Mutating a nanobody against a plant cystatin domain

The surface this nanobody covers is a set of beta strands bearing aromatic and aliphatic side chains, with positively charged residues among them, together with a hydrophobic stretch near the N-terminus. It belongs to a cystatin domain-containing protein from Fagaceae, the beech and oak family.

The target sequence is: MKAQKYCYYLFLLTLLILPIYATDFGGKPGVRGKHGWKPIKNIKDPYVKGIADFALFESNKRLHFNLLFEGVLRGQTRSSNGTYFRLVVAAKNGAHIRNYRTVVFEQPWADLRKLVYLIAFKKH

The starting nanobody, 116 residues long, is: EVQLVESGGGLVQPGRSLTLSCAASGFTLSGKVNGWYRQAPGKQRELVAAIFEDDTFYADSVKGRFTISRDNAKNSIYLQMNSLRPEDTALYYCAALDYFIDKDYWGQGTQVTVSS

Structure prediction before any mutation:
């Protein structure tokens, strides 16, 4: 219900949240993805959780969601004048847990962190 | 000058195909989130497809029929629209998001009309 209101008002400013199909991260499970993406070996690393928390916090703030972190299922990093984190994050939305694909970019030396996108998997 | 210019719209019969193009000038599409939106009369603007590097996303209503792509050398994105339906009738907009500075760019739109 509340997500429908944000669709009417906030779409014009960002491409961040829509209920669309996620694409693959590229390649087979366990295989290094295209364009230099490297699998995160320790998905339970507190730093990775911090990235996921940031993605959920920014989405909740911008779109008036109340997504609650449940876990990071998998992810990849890529270096390009900073670090891109591409994660699959499980989060509670009301009574149900959904998976979200998200990319966060950061430059630690510039104290900069930006949400690139967060996309929910559509349930069928 | 900074602008996005859409082209390739038109009147087509159901089941036919169209390719929309969007050329950017004054800024680079590479490294940004790029997308196609549409707005039908009396409806809200909706995302149709988006691309960030190799990541692509599609609205459920167009998945399997539409394909977004980007040509960095031409600083352009495209929307291949196959198996068009009357409900695809809308004004189609090209958009880009520079997440680094939180700035978005929009084109003026190109009309697609699918009718017998």
């Amino acid at each position: 219900m509340k997500a429908q209101k944000y669709c009417y008002y906030l779409f014009l400013l960002t491409l961040l949240i829509l209920p669309i199909y996620a694409t693959d991260f590229g390649g087979k499970p366990g295989v290094r993805g295209k364009h230099g993406w490297k699998p995160i070996k320790n998905i339970k690393d507190p730093y990775v959780k911090g990235i996921a928390d940031f993605a959920l916090f920014e989405s909740n703030k911008r779109l008036h969601f109340n997504l609650l972190f449940e876990g990071v299922l998998r992810g990849q990093t890529r270096s390009s004048n900073g670090t891109y984190f591409r994660l699959v994050v499980a989060a509670k939305n009301g009574a149900h847990i959904r998976n979200y694909r998200t990319v966060v970019f950061e430059q630690p030396w510039a104290d900069l962190r930006k949400l690139v996108y967060l996309i929910a998997f559509k349930k069928h | 000058e900074v602008q996005l210019v859409e082209s390739g719209g038109g009147l087509v019969q159901p089941g036919r195909s169209l390719t929309l193009s969007c050329a950017a000038s004054g800024f680079t599409l590479s490294g940004k989130v790029n997308g196609w939106y549409r707005q039908a009369p009396g409806k809200q603007r909706e995302l149709v497809a988006a691309i960030f590097e190799d990541d692509t996303f599609y609205a459920d209503s167009v998945k399997g029929r539409f394909t977004i792509s980007r040509d960095n050398a031409k600083n352009s994105i495209y929307l291949q629209m196959n198996s068009l339906r009357p409900e695809d009738t809308a004004l189609y907009y090209c958009a880009a998001l520079d997440y680094f500075i939180d700035k978005d760019y929009w084109g003026q739109g190109t009309q697609v009309t699918v009718s017998s």

All structures and outcomes here are computed rather than measured, so real binding may differ. Residues are numbered sequentially along each chain, without an antibody numbering scheme.

In the starting model, the binder's CDR2 loop lays Phe52 and Phe57 against the strands, while its Glu53 and Asp55 pair with target arginines. CDR3 contributes Tyr99, Phe100 and Asp102. Each mutant is made from, and compared with, the best design so far, which we call the incumbent.

Is E53P worth making in the binder? Probably not; binding is predicted to fall sharply. Glu53 forms a salt bridge with the target's Arg78, whereas the mutant cannot be placed reliably. Proline removes the charge and restricts the backbone, and either could be responsible.

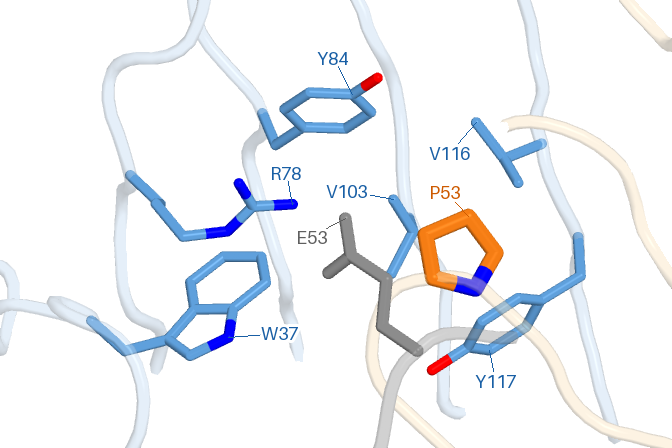
E53P is laid onto the earlier pose, with the old side chain gray, the new one orange and target residues, including Arg78 and Tyr84, blue. In every panel, a dashed line is a polar contact in that particular model; the text follows the consensus of the predictions, so the two can differ.

How does D55N affect the favourability of binding? It is predicted to go down. Asp55 forms salt bridges with the target's Arg86 and Arg101, and both touches and hydrogen-bonds to its Tyr117. The mutant has no dependable pose, but asparagine nearly preserves the shape, which points to the missing charge.

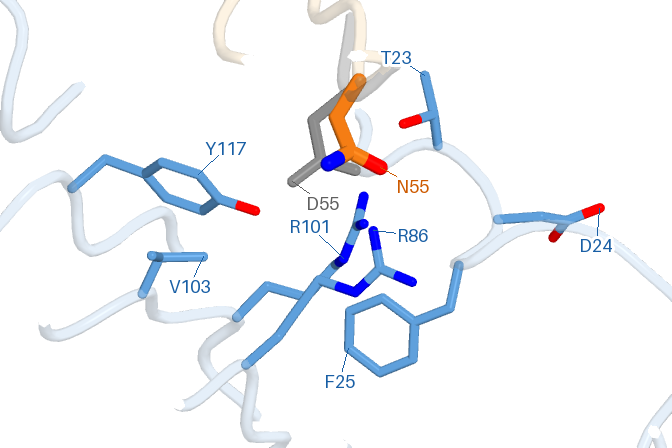
D55N is overlaid on the earlier pose beside target Arg86, Arg101 and Tyr117.

Is N34L/D55W predicted to strengthen or weaken binding? To weaken it greatly. The binder's Asn34, in CDR1, has no steady target contact, while tryptophan at 55 puts a bulky neutral ring where a carboxylate meets arginines. That looks the likelier problem, but the pose is uncertain and the mutations cannot be separated.

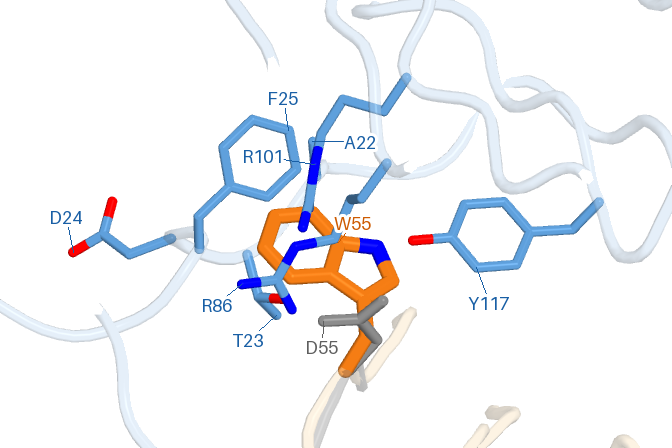
D55W is overlaid on the earlier pose near target Phe25, Arg86, Arg101 and Tyr117.

Suppose we introduce Y99I. Is binding predicted to drop? Yes, it is. In CDR3, Tyr99 hydrogen-bonds to the target's Tyr84 and rests against its Val116. The mutant's contacts are unresolved, but isoleucine is shorter and branched, and may fail to cover the same surface.

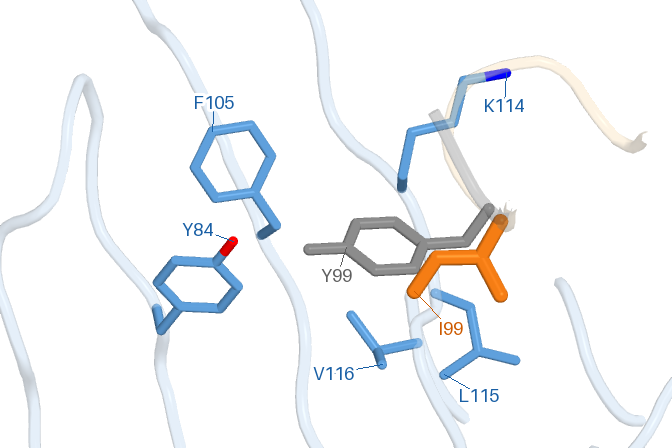
Y99I is set on the earlier pose with target Tyr84, Phe105 and Val116.

Does the F100S mutant lose affinity? Yes, a large loss is predicted. The binder's Phe100 lies against Phe105 and Leu112 of the target. No trustworthy pose emerges with serine, which is probably too small and polar for this greasy patch.

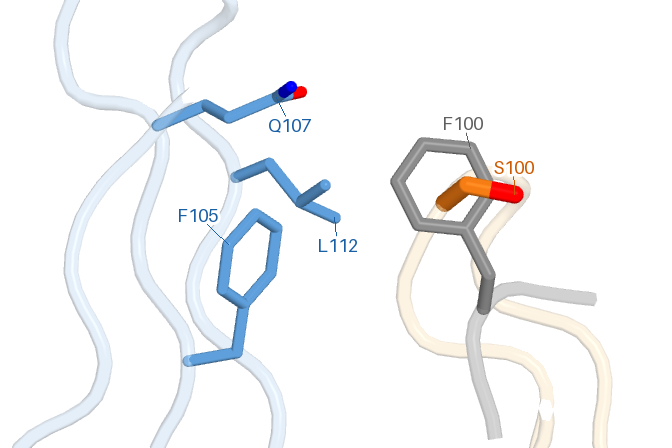
F100S is shown with target Phe105, Gln107 and Leu112.

Would D55E/F57M be worth trying? Probably not; weaker binding is predicted. Glutamate keeps the charge at binder position 55 but carries it farther out. Methionine replaces a ring that contacts the target's Ile20, Ala22, Tyr117 and Ile119. Either could spoil the fit, and the model cannot place the mutant firmly.

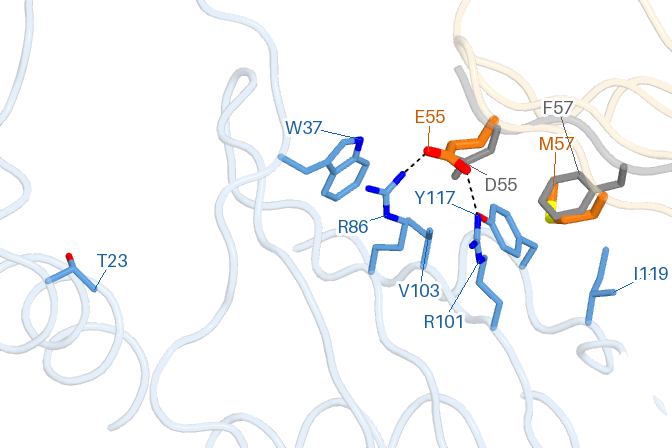
D55E/F57M is shown with target Arg86, Arg101, Tyr117 and Ile119.

What does D55S do to the favourability of binding? It falls steeply in the prediction, and the pose becomes unreliable. Serine has neither the charge nor the reach that aspartate offers the target's Arg86 and Arg101. Taken with asparagine, this suggests that polarity alone is insufficient here.

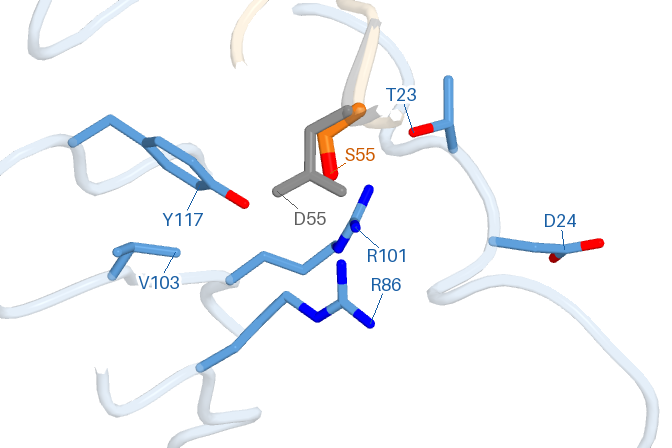
D55S is laid onto the earlier pose near target Arg86, Arg101 and Tyr117.

Should we expect F57L/D102S to strengthen or weaken binding? To weaken it, by a wide margin. The binder gives up both its ring at 57 and the salt bridge from Asp102 to the target's Lys114. No clear pose remains, and we cannot apportion the loss between them.

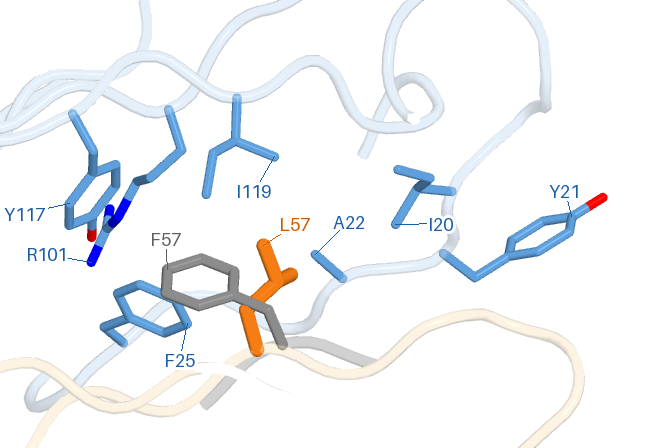
F57L is shown among target Ile20, Ala22, Tyr117 and Ile119.

Assume Y99V/F100Y is introduced. Is binding predicted to drop? Yes, severely. Valine removes the ring and hydroxyl that meet the target's Val116 and Tyr84, while tyrosine adds a polar group to the ring facing its Phe105 and Leu112. Either might disturb CDR3 packing, though the new contacts cannot be read with confidence.

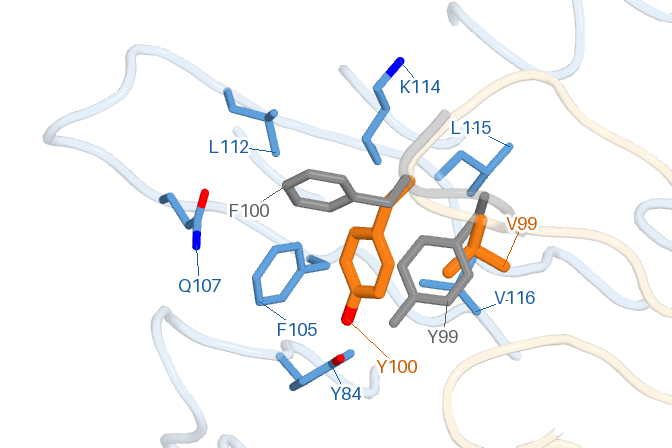
Y99V/F100Y is overlaid on the earlier pose with target Tyr84, Phe105, Leu112 and Val116.

Does N34T/Y99F lose affinity? No, predicted affinity is about the same, and the incumbent stays. Binder position 34 still makes no steady contact. Phe99 gives up the hydrogen bond but packs against the target's Tyr84, Phe105 and Val116, suggesting that the ring matters more than the hydroxyl. Elsewhere, framework Leu47 loses touch with target Leu18.

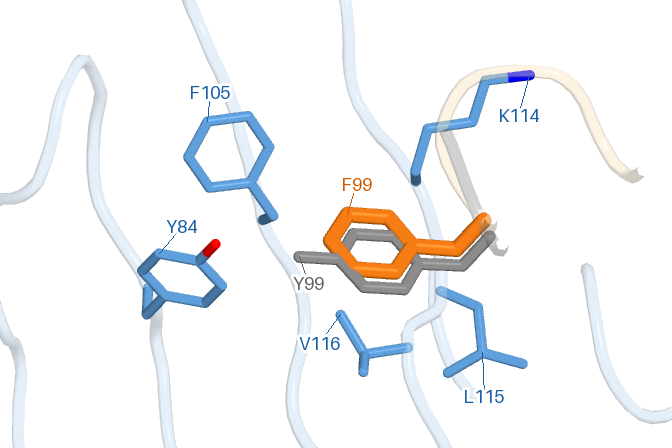
Y99F is shown with target Tyr84, Phe105 and Val116.

Is F52W/D104Y worth making? Probably, yes. A gain in binding is predicted, and this mutant becomes the incumbent. Trp52 keeps phenylalanine's contacts with the target's Tyr84, Val116 and Tyr117, and also reaches its Trp37 and Val103. In CDR3, Asp104 only grazes the target, whereas Tyr104 rests on target Leu12. Both mutations plausibly improve hydrophobic coverage, so neither gets sole credit. The pose also shifts, and binder Leu47 leaves target Leu18.

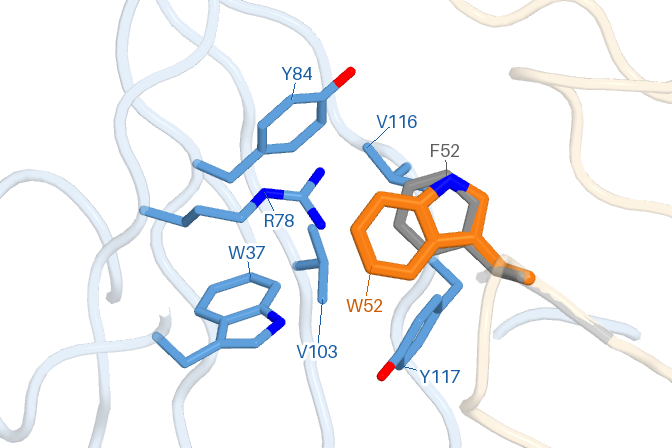
F52W is shown among target Trp37, Tyr84, Val103, Val116 and Tyr117.

How is the favourability of binding affected by W52Y/D102Q? It is computed to fall a long way, leaving no reliable pose. Tyrosine offers less ring surface than tryptophan, and glutamine cannot keep the salt bridges that binder Asp102 now makes with the target's Arg62 and Lys114. Both changes may contribute.

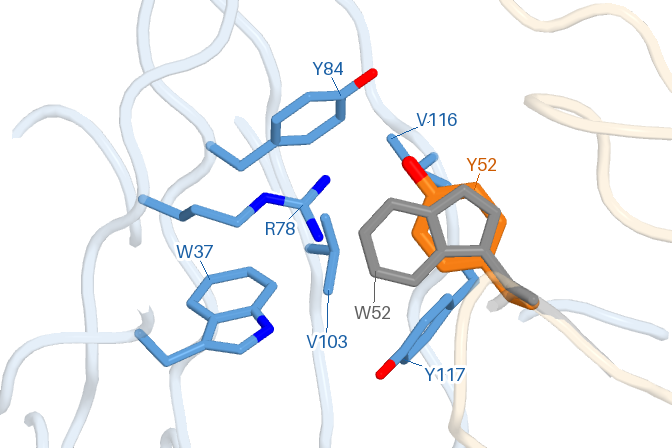
W52Y is set on the earlier pose beside target Trp37, Tyr84 and Val103.

Is Y104M predicted to strengthen or weaken binding? To strengthen it, so Met104 joins Trp52 in the incumbent. The tyrosine contacts the target's Leu12, yet methionine finds no steady partner. The contacts do not explain this gain.

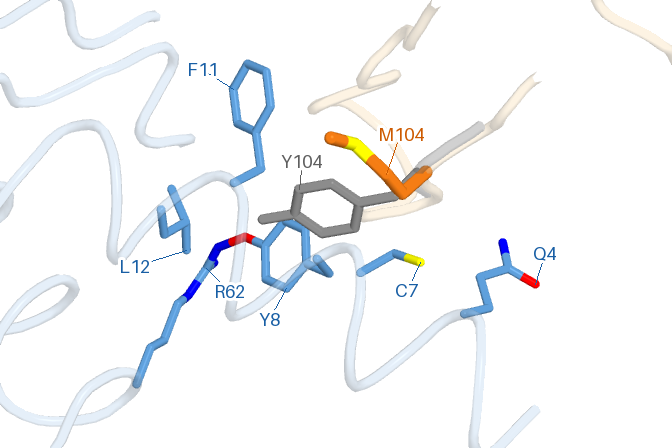
Y104M is shown near target Tyr8, Phe11 and Leu12.

If we introduce F57L/Y58L, is binding predicted to drop? Yes, and by a lot. Leu57 still meets the target's Tyr117 and Ile119, but trades its Ile20 for Ala22. Binder Tyr58 shares a backbone hydrogen bond with target Tyr21 and leans on target Thr23, whereas Leu58 merely brushes the surface. Binder Trp52 also loses target Tyr117. Since leucine has the same backbone groups, the lost bond suggests that the original side chains help hold this segment in place.

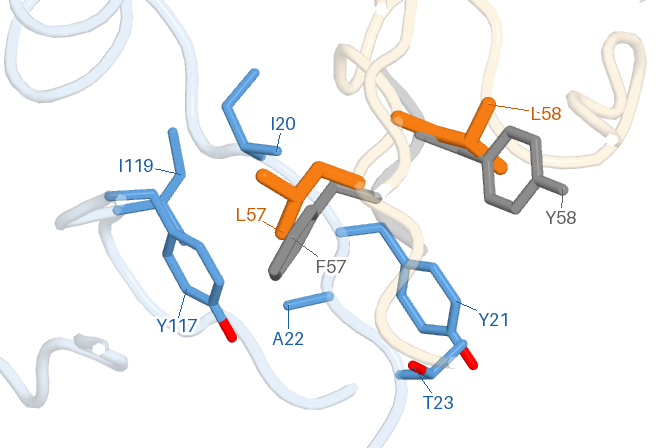
F57L/Y58L is shown with target Ile20, Tyr21, Thr23, Tyr117 and Ile119.

Does V33F/F100D lose affinity? Yes, the predicted loss is large, and the mutant finds no convincing pose. In CDR1, Val33 sits against the target's Phe11 and Val116, where phenylalanine might be crowded. Aspartate at 100 would bring a charge to the target's Phe105. That echoes the serine result, although either mutation could be at fault.

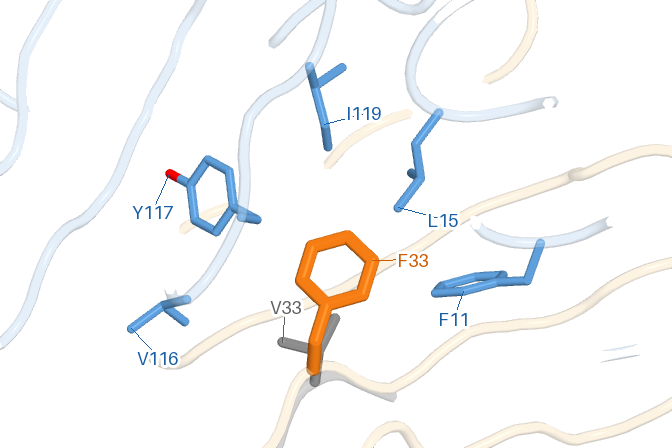
V33F is shown with target Phe11, Leu15 and Val116.

Is F100L worth it? Not for binding; little change is expected, and the incumbent stays. Leucine contacts the target's Phe105 as phenylalanine does. This position therefore seems to need hydrophobic bulk, which need not be aromatic.

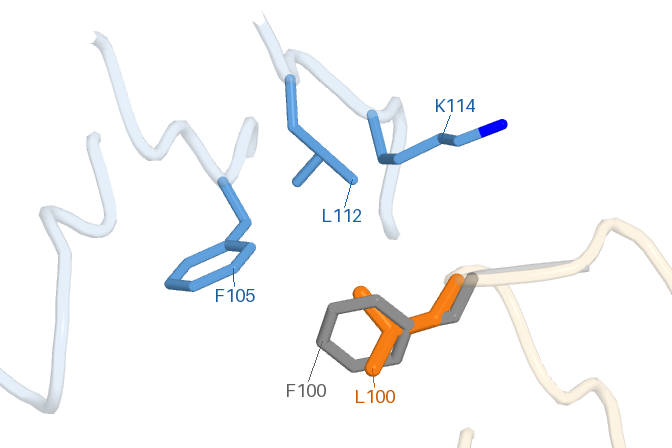
F100L is shown beside target Phe105, Leu112 and Lys114.

How does M104V affect the favourability of binding? It is essentially unchanged in the prediction, so methionine is kept. The pose shifts, and valine settles against the target's Leu16, whereas methionine has no steady contact. An added contact does not guarantee a better design.

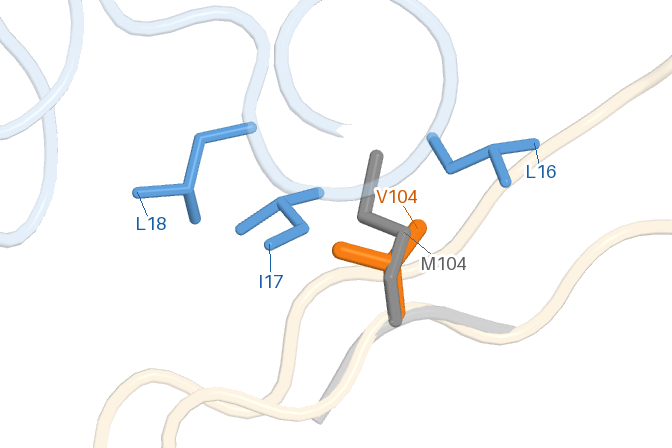
M104V is shown near target Leu16, Ile17 and Leu18, with the old binder laid onto the new pose.

Is L97Y/F100L predicted to strengthen or weaken binding? To strengthen it, and both mutations enter the incumbent. In CDR3, Leu97 scarcely reaches the target's Phe11 and Val116, whereas the longer Tyr97 hydrogen-bonds to its Arg62. Leu100 keeps the contact with target Phe105, which binder Tyr99 now touches too. Because F100L alone makes little difference, the gain probably comes from Tyr97, though the two may cooperate.

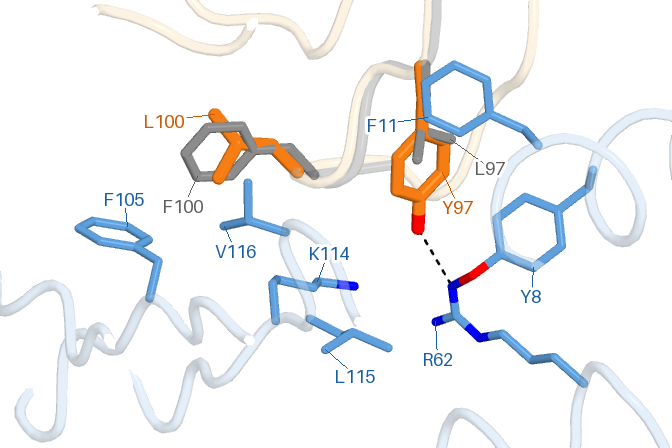
L97Y/F100L is shown with target Phe11, Arg62, Phe105 and Val116.

Assume Y99I is introduced into this incumbent. Is binding predicted to drop? Yes, sharply. Isoleucine keeps the contact with target Val116 but loses the hydrogen bond to its Tyr84 and the packing against its Phe105. The pose shifts: binder Val33 leaves target Val116, binder Phe57 leaves target Ile20, and the backbone bond from binder Tyr58 to target Tyr21 breaks. A new contact between binder Leu47 and target Thr14 does not compensate. The ring at 99 may thus help orient the whole nanobody.

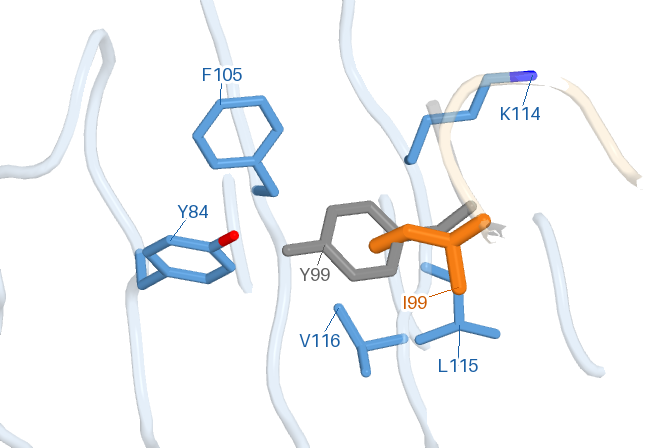
Y99I is shown with target Tyr84, Phe105 and Val116.

The best design overall carries F52W/L97Y/F100L/D104M relative to the start. It is predicted to bind far better, and its interface is modelled with confidence.

Its sequence is: EVQLVESGGGLVQPGRSLTLSCAASGFTLSGKVNGWYRQAPGKQRELVAAIWEDDTFYADSVKGRFTISRDNAKNSIYLQMNSLRPEDTALYYCAAYDYLIDKMYWGQGTQVTVSS

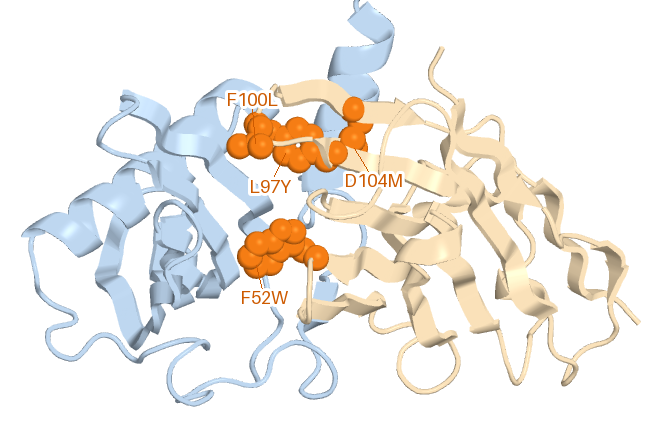
The whole final complex is shown with the target pale blue, the binder pale orange and the side chains that differ from the start as orange spheres.

What, then, does this target want from a binder? In CDR2, the predictions favour large rings alongside acidic residues. Trp52 covers the target patch around Trp37, Val103 and Tyr117, although its gain is seen only with a second mutation. Phe57 and Tyr58 hold the target strand around Ile20 and Tyr21, while Glu53 and Asp55 pair with the target's Arg78 and Arg86.

In CDR3, they favour tyrosine at 97 to reach the target's Arg62, an aromatic ring at 99 beside its Tyr84, and leucine or phenylalanine at 100 against its Phe105. Asp102 complements the target's Arg62 and Lys114, though it is never changed alone. At binder position 104, methionine fares better than tyrosine, and valine does about as well as methionine.

The predictions argue against proline at binder position 53, neutral residues at 55, isoleucine at 99 and a small polar residue at 100. More tentatively, since the evidence comes from paired mutations, they also argue against removing the rings at 57 and 58 or the charge at 102.